# Substitutions in a minibinder against bacterial glutaredoxin

Target, a bacterial glutaredoxin: MPMQAAEVTIYVTDYCPYCAMAKRLLTQKQARFTEINVENRDDLRAWLVKASGQRTVPQIFINGASIGGFSDLSALDKEGGLDPRLGEAPSADAPPMPR

Starting design, an 82-residue minibinder: GLPPGVRAIVDGPPSDVPRSADLKEVSVEDPEDEPEFAVAARFKKSPKFAIYLFVDKSLGYSDAQMRELMLREVRRIIAAAQ

Predicted structure:
């Protein structure tokens, strides 16, 4: 039975339907996650574009690795890849997640 | 219930369910690369509480129809919380 060893972070804004979808998926997996709201954080939005290659929210990171948005998270789950990633501990090289 | 191809997500703690349909905003988004419209309702006195509908684009719902579906769902959720 895999236990969650991974650090999961989701970047969101207010009034974000796909953010709610992503949080629901993570909650259904019983995954703990840190939710960071970037609504008025231009600095953090700029970082997100560089780190994810995408301008949109949500943006999900597992152990510092960019997963992408909701459709990417959902695809990873449908492929059977999400549960193993939630079971992997962060590496020593995992980048700090800005807040 | 909701018709086929329409699903709802409630976002926010159960304690924040509004006691009335005190809507701040209902929006309809048409994200280019997604198969669904995203309809959102936010409330004046419960700003962290939201209701979302995801409506299959292939079903041909108009903007007005999707807003009406949201209003019905808002009323249902509020009534159920009483």
């Amino acid at each position: 039975m895999p236990m969650q060893a991974a650090e999961v972070t989701i970047y969101v804004t207010d009034y974000c339907p796909y953010c709610a979808m992503a949080k629901r998926l993570l909650t259904q997996k019983q995954a703990r996650f840190t939710e960071i709201n970037v609504e008025n954080r231009d600095d953090l939005r700029a970082w997100l574009v560089k780190a994810s290659g995408q301008r949109t929210v949500p943006q999900i990171f597992i152990n510092g690795a960019s997963i992408g948005g909701f459709s990417d998270l959902s695809a990873l789950d449908k492929e059977g890849g999400l549960d193993p990633r939630l079971g992997e501990a962060p590496s020593a090289d995992a980048p700090p997640m800005p807040r | 219930g909701l018709p086929p191809g329409v699903r709802a997500i409630v976002d926010g703690p159960p304690s924040d369910v509004p006691r009335s349909a005190d809507l701040k905003e209902v929006s309809v988004e048409d994200p280019e690369d997604e198969p669904e419209f995203a309809v959102a309702a936010r409330f004046k006195k419960s700003p962290k509480f939201a209701i979302y509908l995801f409506v299959d684009k292939s079903l041909g719902y108009s903007d007005a129809q999707m807003r009406e579906l949201m209003l019905r769902e808002v009323r249902r959720i509020i009534a159920a919380a009483q």

The starting binder laid its β-strands across a target loop bearing Tyr15 and Cys16 and the helix that follows it. This helix offered a largely nonpolar surface of Pro17, Tyr18, Ala20 and Met21, bordered by the positively charged Lys23 and Arg24. Every structure and binding outcome described here was computed rather than measured.

## 1. E29K

The substitution E29K, in strand 2, left predicted binding essentially unchanged and was not kept. Binder Glu29 had only grazed target Pro17, and lysine found no lasting partner, so the charge reversal probably had little to act on.

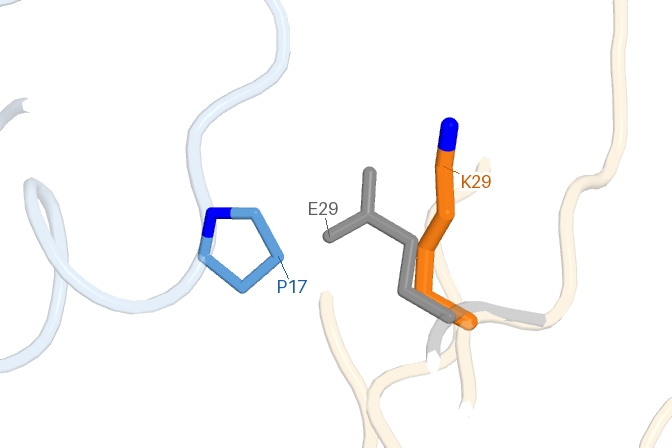
E29K near target Pro17, with the old side chain in gray, the new one in orange and the target in blue. Dashes in these pictures mark polar contacts in a single prediction; the discussion ignores those that don't recur across predictions.

## 2. E36G and Y52L

Together, E36G in strand 3 and Y52L in strand 4 scored far below the running best and were dropped. Binder Glu36 had merely brushed target Tyr18, whereas Tyr52 had rested against target Cys16, Pro17 and Ala20 and hydrogen-bonded to the Cys16 backbone. The variant could not be placed reliably on the target, and this step alone could not assign the cause.

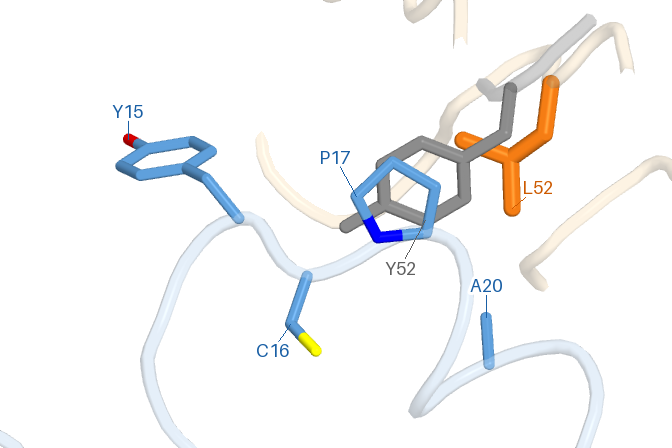
Y52L beside target Tyr15, Cys16, Pro17 and Ala20.

## 3. A50N

A50N, in strand 4, was predicted to boost binding and was carried forward. Alanine had made no consistent contact, but the longer, polar asparagine hydrogen-bonded to the backbone of target Asp14. Target Tyr15 also gained a hydrogen bond from binder Glu29 and packing from Tyr52, suggesting a closer fit along the loop.

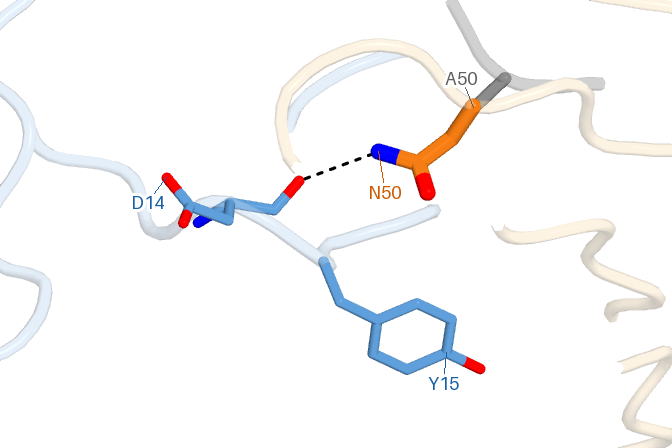
A50N beside target Asp14 and Tyr15.

## 4. F54M

With F54M in strand 4, the modelled interaction got much weaker, so phenylalanine stayed. Its ring had covered target Pro17, Tyr18 and Met21, while methionine no longer reached Pro17. A flexible chain probably filled this nonpolar patch less well than a broad, rigid ring.

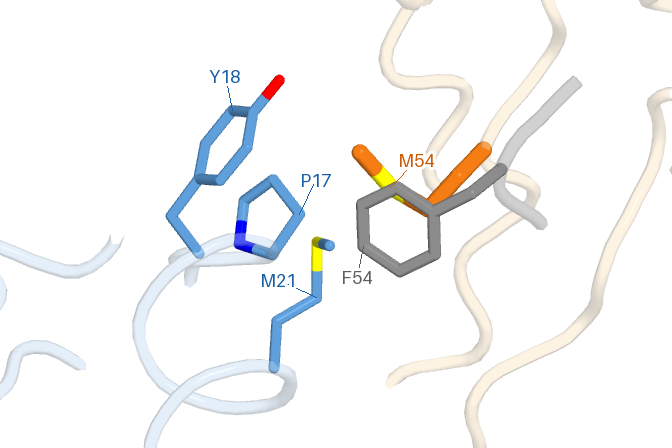
F54M against target Pro17, Tyr18 and Met21.

## 5. Y52F

Y52F was predicted to diminish binding and was set aside. Phenylalanine preserved the packing against target Tyr15, Cys16, Pro17 and Ala20, but lacked the hydroxyl that had bonded to the Cys16 backbone. That hydrogen bond therefore appeared to contribute in its own right.

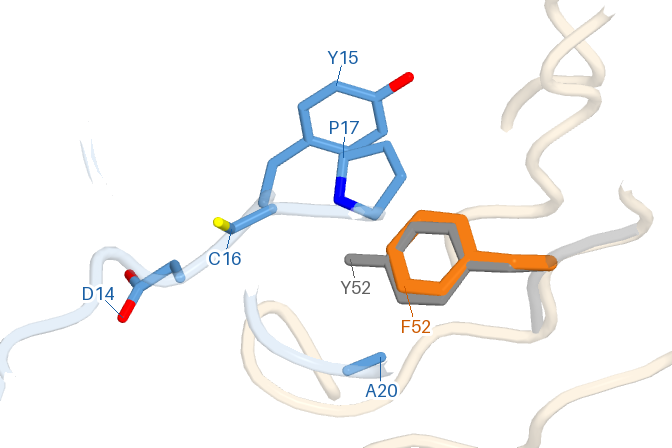
Y52F among target Asp14, Tyr15, Cys16, Pro17 and Ala20.

## 6. R42I

R42I, in strand 3, scored below the running best and was discarded. Isoleucine touched target Tyr15 as arginine had, but the salt bridge between binder Lys48 and target Asp14 disappeared. The cost may thus have been indirect.

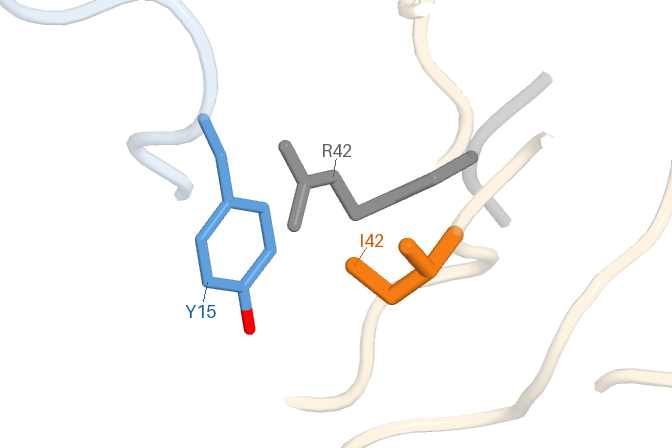
R42I beside target Tyr15.

## 7. E36K

The modelled interaction got weaker with E36K, which was not retained. Glutamate had lightly touched target Tyr18 and Met21; lysine skimmed only Tyr18, while binder Arg7 newly packed against target Arg24. These contacts explained little, although added positive charge may have been unwelcome near the basic part of the helix.

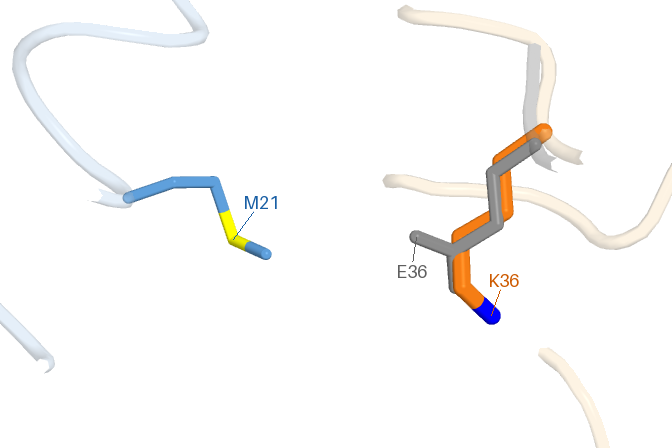
E36K near target Met21.

## 8. Y52L

On its own, Y52L scored far below the running best and was rejected. The binder again had no dependable position on the target, this time without any change at Glu36. Leucine lacks both the hydroxyl and the ring, and its larger penalty than phenylalanine's suggested that aromatic packing mattered alongside the hydrogen bond.

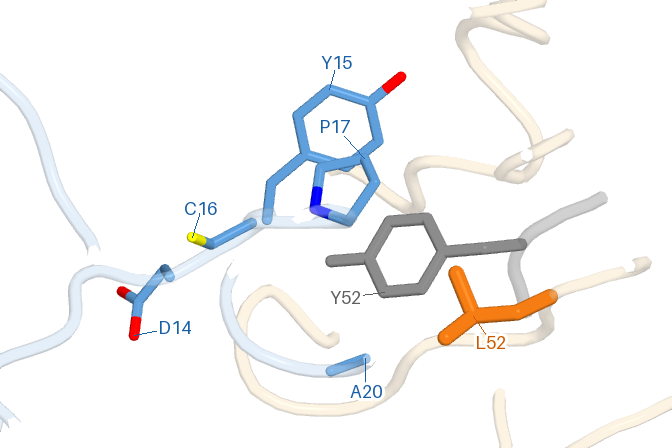
Y52L among target Asp14, Tyr15, Cys16, Pro17 and Ala20.

## 9. R7E

R7E, in strand 1, was predicted to boost binding greatly and became part of the running best. Binder Arg7 had leaned on target Met21 while sitting close to the equally positive Arg24. Glutamate formed a salt bridge with Arg24, plausibly turning repulsion into attraction.

The binder also shifted. Its Glu29 settled against target Pro17 and Tyr18, Ile9 left target Ala20 and Met21, and Asp11 moved off Ala20 and near the negative target Glu35. The gain may have reflected this rearrangement as well.

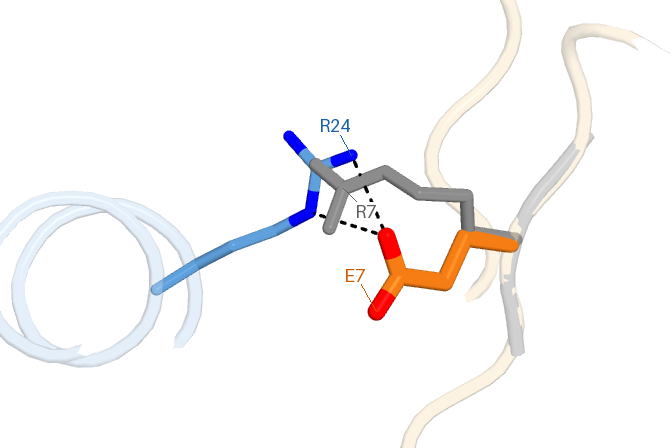
R7E beside target Arg24, with the old binder laid onto the new pose.

## 10. A38V

A38V, in strand 3, scored about level with the running best, and alanine remained. Either side chain lay against target Met21, so valine's extra bulk seemed to be tolerated without adding anything useful.

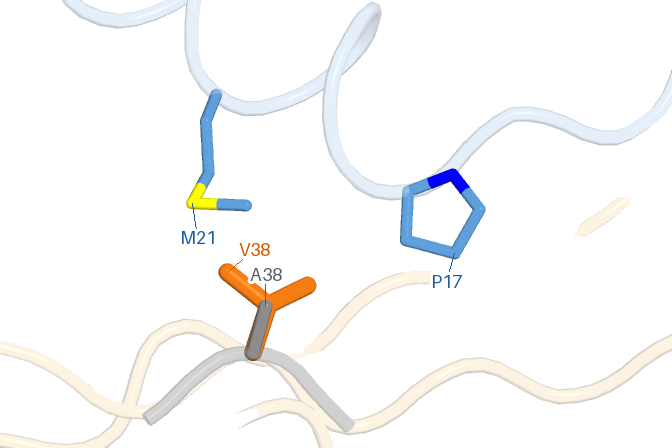
A38V near target Pro17 and Met21.

## 11. E29H

Predicted binding held steady with E29H, which was not adopted. Histidine met target Pro17 and Tyr18 just as glutamate had. Together with the lysine result in the earlier pose, this suggested little preference for charge at binder position 29.

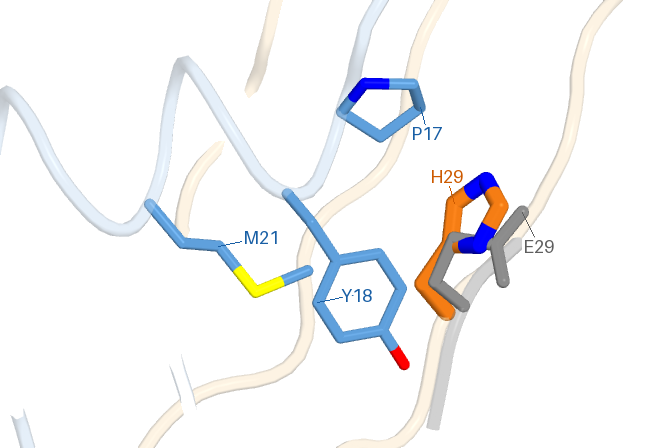
E29H beside target Pro17, Tyr18 and Met21.

## 12. R42F

R42F made the modelled interaction weaker, and arginine was retained. Contact with target Tyr15 persisted, but the hydrogen bond from binder Asn50 moved from the backbone of target Asp14 to that of Tyr15. Both nonpolar replacements for Arg42 had thus cost a contact with Asp14, hinting that arginine helped align the binder on this loop.

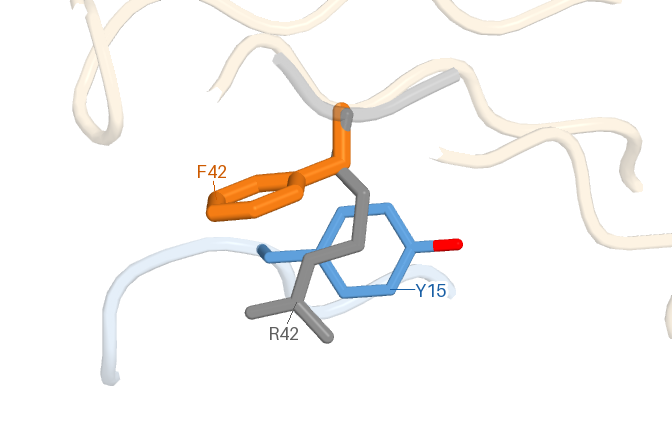
R42F beside target Tyr15.

## 13. D11R and E36Y

The combination of D11R in strand 1 and E36Y in strand 3 scored above the running best, and both were carried forward. Binder Asp11 had formed a salt bridge with target Lys23 while lying near the like-charged Glu35. Arginine instead bridged to Glu35 and packed against Lys23 despite their shared charge. Binder position 36 exchanged a salt bridge with target Arg24 for tyrosine packing against Met21. Either substitution, or both, could have supplied the gain.

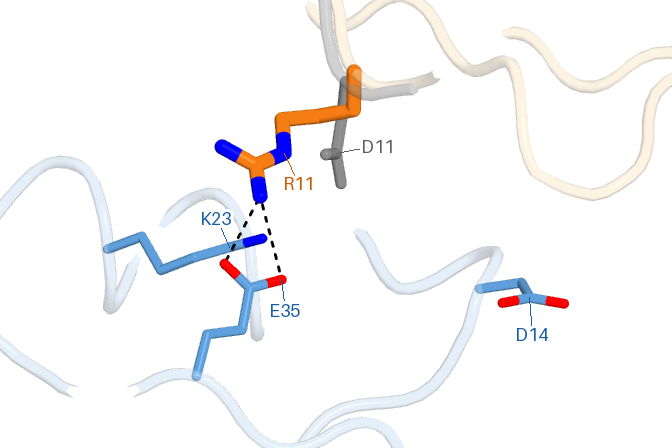
D11R among target Asp14, Lys23 and Glu35.

## 14. P31F

P31F, in a binder loop, was predicted to diminish binding sharply and was dropped. Proline had nestled against target Tyr18 and Met21, but with phenylalanine no trustworthy arrangement of the complex emerged. The large ring may have crowded the site, or the loop may have needed proline's rigidity.

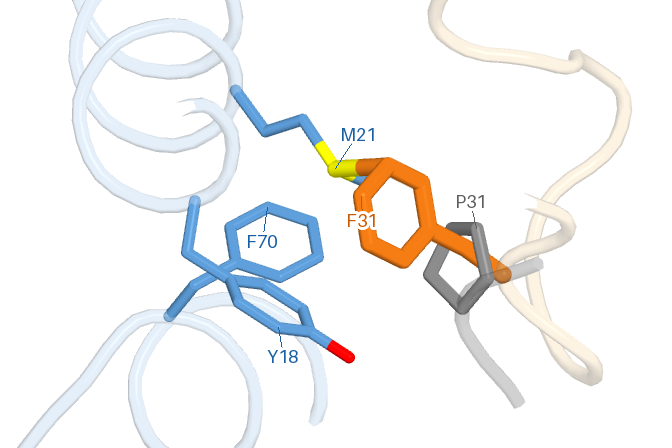
P31F near target Tyr18, Met21 and Phe70.

## 15. S27I

After S27I in strand 2, the modelled interaction got weaker, so serine stayed. Its hydrogen bond to target Tyr15 gave way to nonpolar contact with the same residue, which apparently did not compensate.

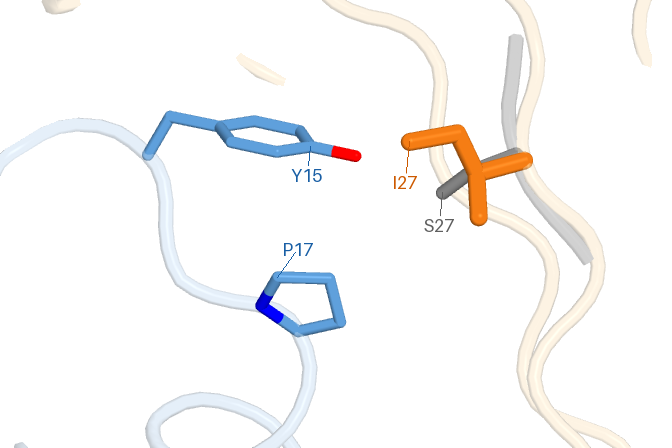
S27I beside target Tyr15 and Pro17.

## 16. R11D and F54L

Paired, R11D and F54L scored below the running best, and neither was kept. Binder Asp11 recovered its salt bridge with target Lys23 but again lay near Glu35. Binder Phe54 had by now spanned target Ala20, Met21 and Arg24, whereas leucine reached only Arg24. Binder Glu29 also lost target Met21, while Glu7 gained packing against Arg24. Reduced coverage by position 54 would fit the methionine result, but the two substitutions could not be separated.

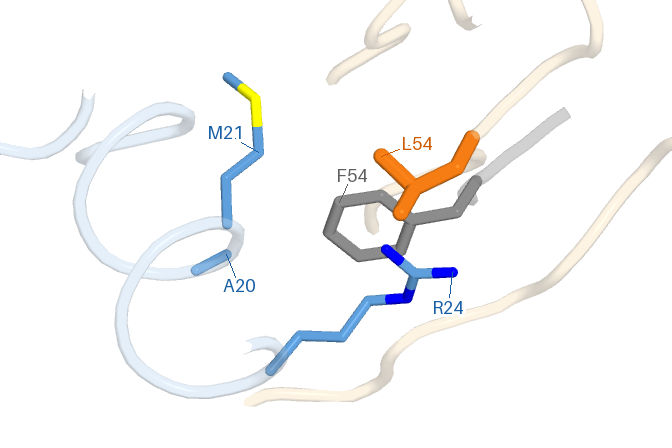
F54L against target Ala20, Met21 and Arg24.

## 17. P31T

P31T was predicted to diminish binding and was not carried forward. Threonine maintained contact with target Met21 but lost Tyr18. Since both a small and a large replacement fared worse, proline's compact shape and constrained backbone probably suited this loop.

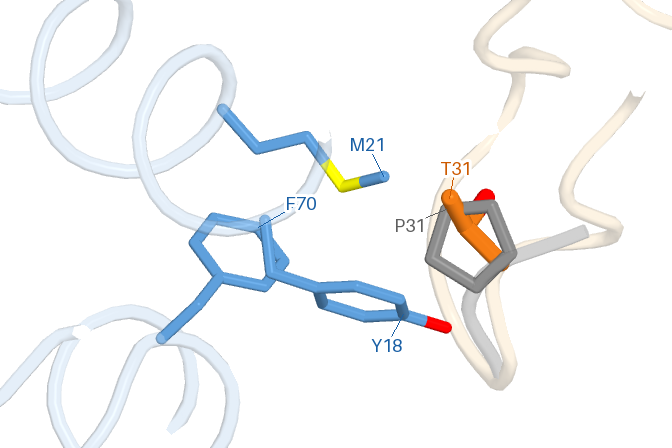
P31T near target Tyr18, Met21 and Phe70.

## The final design and what the target favors

The overall best design came from step 13. It carried R7E, D11R, E36Y and A50N, scored far above the start and had a confidently predicted interface.

Final design: GLPPGVEAIVRGPPSDVPRSADLKEVSVEDPEDEPYFAVAARFKKSPKFNIYLFVDKSLGYSDAQMRELMLREVRRIIAAAQ

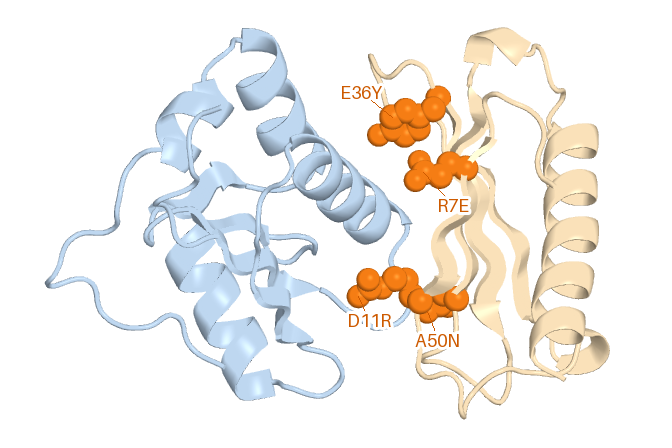
The final complex, with the target in pale blue, the binder in pale orange and side chains that differ from the start as orange spheres.

At the center of the interface, the predictions favored aromatic binder residues: tyrosine at 52, whose ring covered target Pro17 and Ala20 and whose hydroxyl reached the Cys16 backbone, and phenylalanine at 54 against the helix. Proline was preferred at binder position 31, beside target Tyr18 and Met21.

Along target Asp14 and Tyr15, they favored polar side chains, namely binder Ser27 and Asn50 for hydrogen bonds and Arg42 against the tyrosine. Opposite target Arg24, they strongly favored glutamate over arginine at binder position 7. Binder Arg11 and Tyr36 were supported only as a pair, while positions 29 and 38 tolerated the substitutions tried. Binder Glu34 reached target Phe70, Ser74 and Lys78, but its contribution was untested.

The predictions argued against removing the rings at binder positions 52 and 54 or the hydroxyl at 52, replacing Pro31, making positions 27 or 42 nonpolar, and placing positive charge at 7 or 36.